Engineer: A glycine, with no side chain to cover it, lies among the hydrophobic residues of a mostly helical site on bacterial peptidase M20. That protein is the target for a 66-residue minibinder.

Target: MKKAHFTSIQQLRHRLHREPELSGEEKSTARTIADFFGGLSHFKVLKSLGGHGLALIHESSTAGPTSMVRCELDGLPIAETGSPSYSSQHPGQSHSCGHDGHMAIVAGLGLQLQDSPIQKGRVVLLYQAAEETGEGAEKIINDPKYSKIKSDYAFALHNLPGYERSQIILKKGTFAAASKGIIIGLSGKTSHAAHPEEGISPSITLAKLMVGMEAIPKSLEEFSMITVVHAWMGERSFGTSPGEARLLATLRAYDNPSIQRLSHYIEKLVELLAKEAGLSYTIDYTEEFEATSNEPEAWQIVNEAAKSLKLKTSHIRNPFRWSEDFGRFSAGTKTMMFGLGAGKKQAPLHHGDYDFPDEIMKTGVDLFEKTIRSLHGGS

Starting binder: SEDEQERNLAQLLVNFFEEGVLSSDILVDQFKPPRKVARKLMRAMRRRGLARSPEGRRLIRRLEAI

Analyst: That glycine is G212, and every residue numbered above 200 here is the target's. All structures and effects on binding come from a model's predictions, not from measurement. Each mutant is compared with the template, the best design so far.

Engineer: What does R to Y at position 7 do?

Analyst: R7, in the binder's first helix, forms a salt bridge with E221. Predicted binding is weaker with tyrosine. Y7 finds no lasting contact, and the lost charge pair is the likely cost.

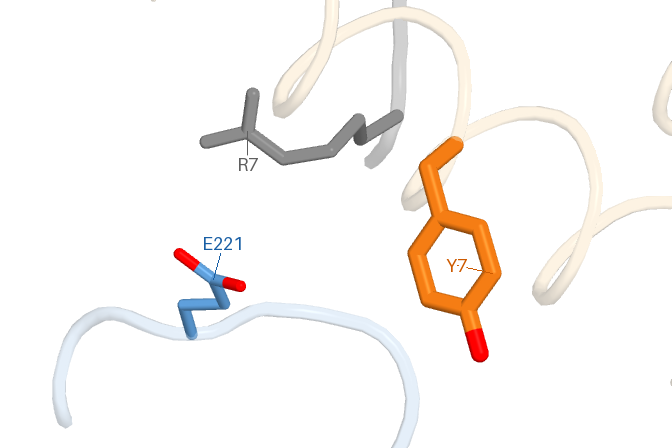
R to Y at position 7 near E221, with the old side chain gray, the new one orange and target residues blue. These views use one predicted model apiece and draw its polar contacts as dashes; only those that persist from model to model count as bonds in the text.

Engineer: And E to L at position 19?

Analyst: E19, also in the first helix, rests against V211. This mutant comes out far ahead in the prediction and becomes the template. L19 touches the same valine, though F16 loses contact with A215. A hydrophobic neighbor probably suits leucine better than a carboxylate, which is costly to shield from water.

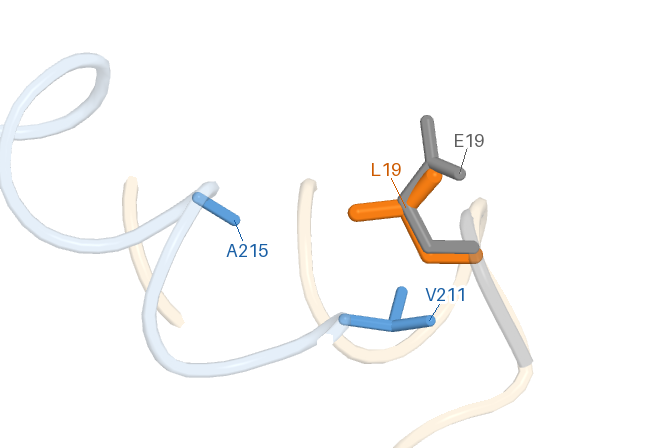
E to L at position 19, with target V211 and A215.

Engineer: What about L to I at position 22 with F to H at position 31?

Analyst: L22, in the loop after the first helix, touches L272, while F31 in the second helix lies against K268 and L272. The pair is predicted to destabilize the complex greatly. The binder cannot be placed reliably, so there are no new contacts to read. Either substitution could disturb the hydrophobic cover over L272.

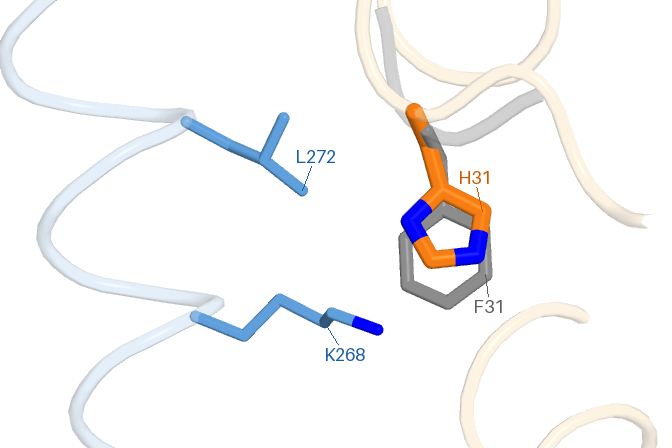
F to H at position 31, with target K268 and L272.

Engineer: Take R to L at position 7 and F to M at position 16.

Analyst: R7 pairs with E221, and F16, in the first helix, covers G212, I216 and L269. The predicted effect is strongly negative. L7 has no stable partner, M16 misses L269, and N8 loses its hydrogen bond to the E221 backbone. Losing the charge and losing the ring may both contribute.

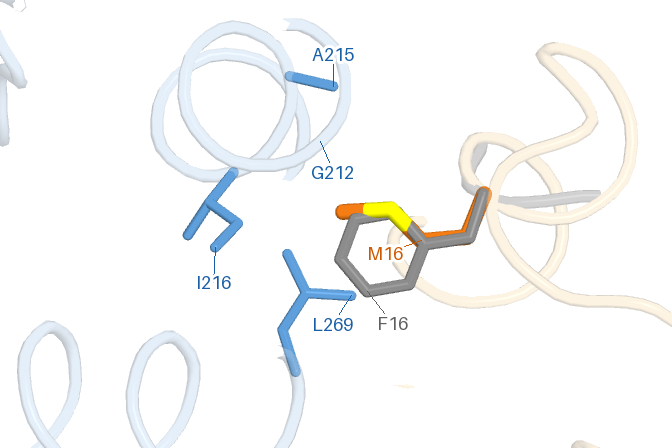
F to M at position 16, with target G212, A215, I216 and L269.

Engineer: How about Q to H at position 5 with V to L at position 21?

Analyst: Q5, in the first helix, only grazes Y265, and loop residue V21 sits against V211 and G212. Together they are expected to hurt when replaced this way. H5 makes no consistent contact, L21 meets K208 and V211, and neither L21 nor F16 now touches G212. The larger leucine may fit poorly beside the glycine, though histidine could share the blame.

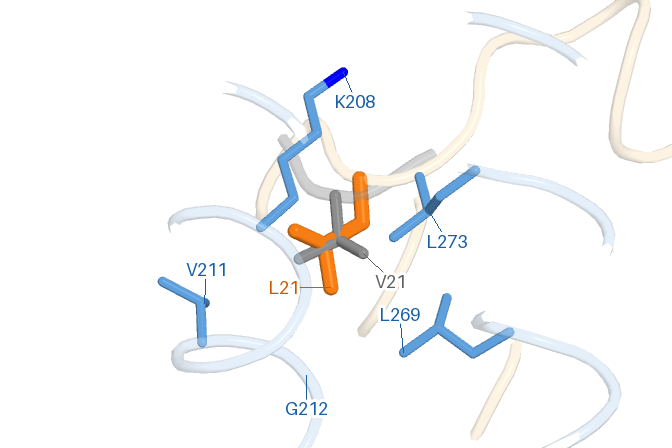
V to L at position 21, with target K208, V211, G212, L269 and L273.

Engineer: What happens with F to N at position 31?

Analyst: That removes the ring lying on K268 and L272. Predicted binding is much weaker, and no reliable arrangement of the complex emerges. Small, polar asparagine presumably cannot cover the leucine and the lysine's hydrocarbon stem.

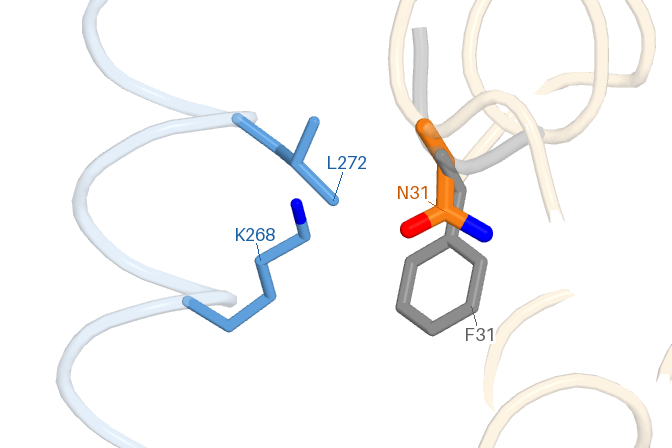
F to N at position 31, with target K268 and L272.

Engineer: And L to I at position 27 with P to A at position 54?

Analyst: Neither L27 in the second helix nor P54 in the fourth keeps contact with the target. The pair is predicted to stabilize the complex, and both substitutions enter the template. The new residues also stay off the target, but L9 now reaches Y265 and L22 reaches L273. The effect may be indirect, as the contacts do not explain which substitution matters or why.

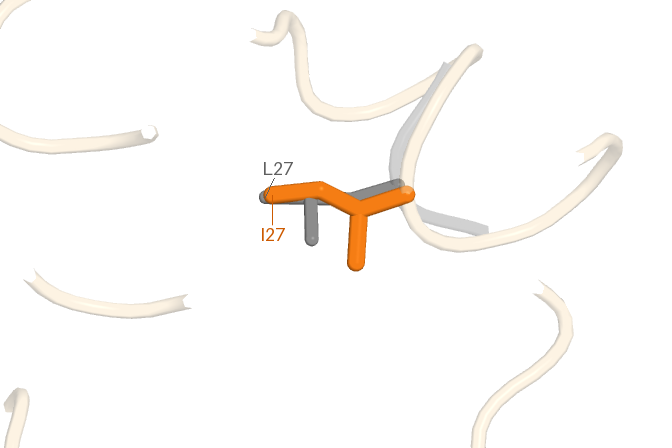
L to I at position 27, with no target residue near enough to draw.

Engineer: What of F to Q at position 16 with S to M at position 23?

Analyst: F16 covers G212, I216 and L269, while S23 in the loop just brushes E276. This mutant falls far behind in the prediction, with no dependable placement. A polar amide plausibly suits that hydrophobic patch poorly, but methionine's part cannot be separated.

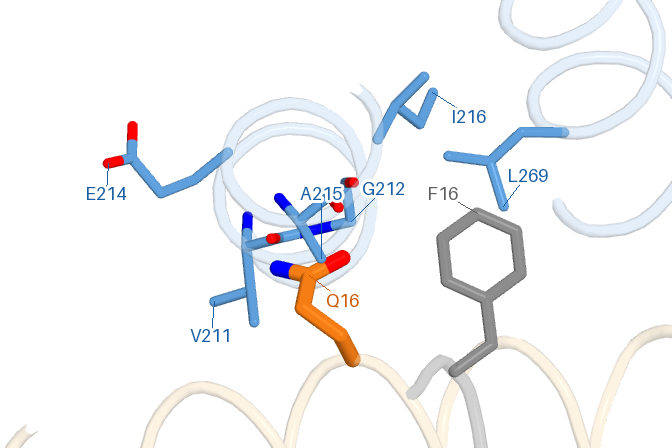
F to Q at position 16, laid onto the template's pose, with target V211, G212, E214, A215, I216 and L269.

Engineer: How does R to Y at position 7 fare on this template?

Analyst: R7 still makes its salt bridge with E221. The predicted effect is again negative. Y7 does lean on E221 this time, while L9 loses Y265, which suggests that touching the glutamate does not replace pairing with its charge.

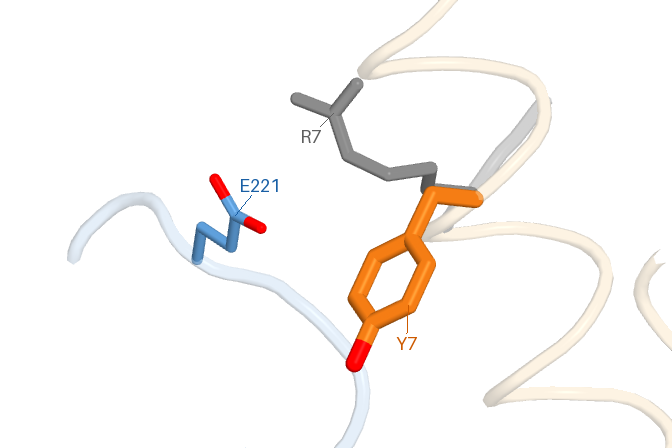
R to Y at position 7, with target E221.

Engineer: And F to Y at position 16?

Analyst: This adds a hydroxyl to the ring over G212, I216 and L269. Predicted binding is about the same, so the template stays. Y16 gives up I216 but keeps G212 and L269. Either flat ring seems able to occupy the space the glycine leaves open.

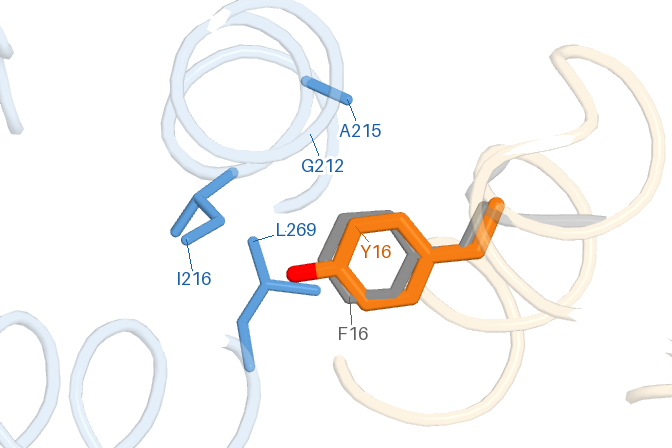
F to Y at position 16, with target G212, A215, I216 and L269.

Engineer: Consider R to K at position 7 with F to S at position 16.

Analyst: The old residues supply the E221 salt bridge and that same ring. The combination is expected to hurt badly. K7 scarcely reaches E221 despite its charge, and S16 only skims A215. Serine is probably too small for the patch, and the shorter lysine may add to the loss.

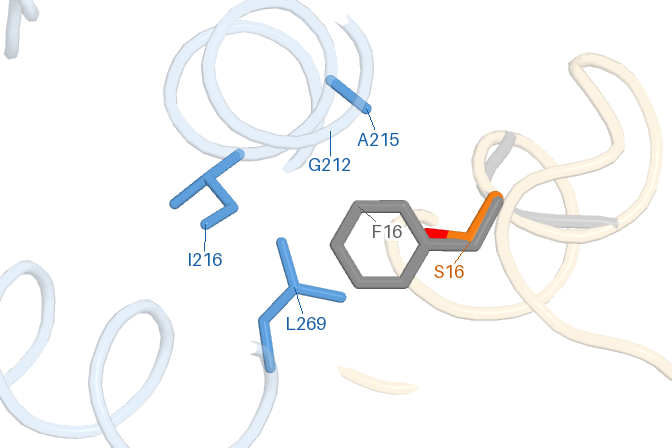
F to S at position 16, with target G212, A215, I216 and L269.

Engineer: What about L to Q at position 12 with I to E at position 26?

Analyst: L12, in the first helix, nestles among I216, S219 and Y265, and I26, in the second, touches L272 and E276. The mutant comes out far behind in the prediction. Q12 loses I216, E26 leaves L272 and sits by the negative E276, and the hydrogen bond from N15 to S219 disappears. Lost hydrophobic contact and charge repulsion are both plausible causes.

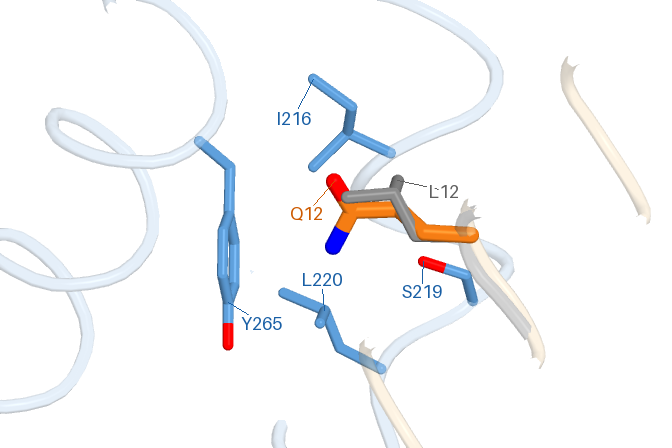
L to Q at position 12, with target I216, S219, L220 and Y265.

Engineer: And E to R at position 4 with F to Y at position 16?

Analyst: E4, early in the first helix, touches E221 and holds its negative charge near both E221 and E222. F16 covers the glycine patch. The pair is expected to help, and this mutant becomes the template. R4 rests on E221, Y16 lies on G212 and L269, and new hydrogen bonds join Q5 to R261 and N8 to E222, although L9 loses Y265 and L22 loses L273. Since tyrosine alone makes little difference, arginine probably brings the gain by relieving repulsion.

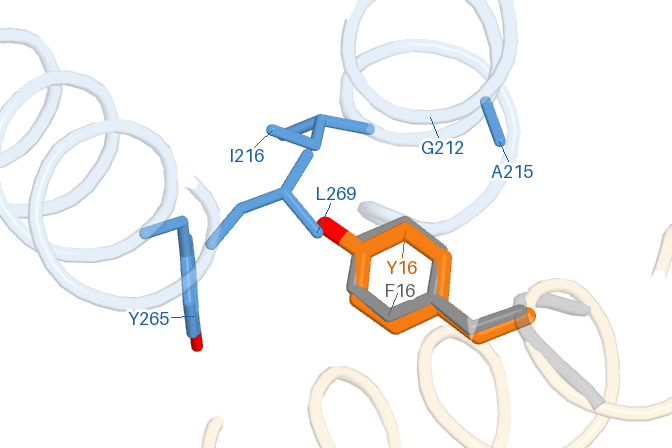
F to Y at position 16, with target G212, A215, I216, Y265 and L269.

Engineer: What does N to Y at position 8 do alongside L to E at position 12?

Analyst: N8, in the first helix, touches L220 and hydrogen bonds to E222 and the E221 backbone. L12 contacts I216, S219 and Y265. Predicted binding is far weaker. Y8 keeps the asparagine's contacts and adds R261, but E12 retains only Y265, and Q5 and N15 lose their hydrogen bonds. A charge in the leucine's largely hydrophobic seat may be responsible, as may tyrosine's bulk.

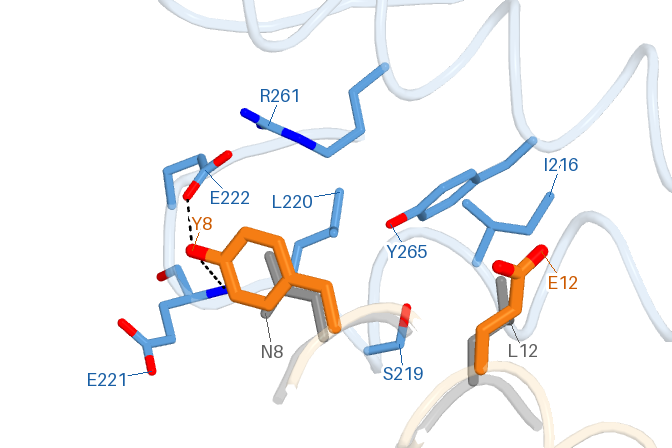
N to Y at position 8 and L to E at position 12, with target I216, S219, L220, E221, E222, R261 and Y265.

Engineer: Which design is best overall?

Analyst: The one carrying R4, Y16, L19, I27 and A54. Its predicted binding is far stronger than the starting binder's, and its interface is modelled with confidence.

Final binder: SEDRQERNLAQLLVNYFELGVLSSDIIVDQFKPPRKVARKLMRAMRRRGLARSAEGRRLIRRLEAI

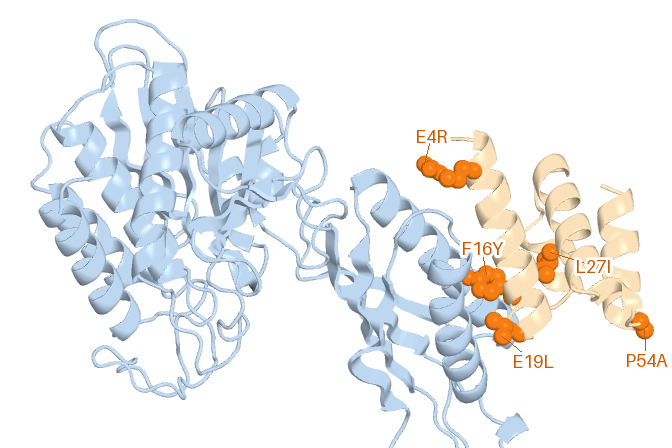
The whole final complex, with the target pale blue, the binder pale orange and side chains that differ from the start as orange spheres.

Engineer: So what does this target want from a binder?

Analyst: The predictions favor hydrophobic cover on its helices: leucine at 19 against V211, phenylalanine or tyrosine at 16 over G212, and phenylalanine at 31 by K268. Near the acidic loop bearing E221 and E222, they favor arginine at 7 and probably at 4. Keeping L12, V21, L22 and I26 also looks sensible, though that evidence comes only from paired substitutions. They argue against acidic side chains beside hydrophobic or acidic target residues, and against trading the interface rings for small polar groups.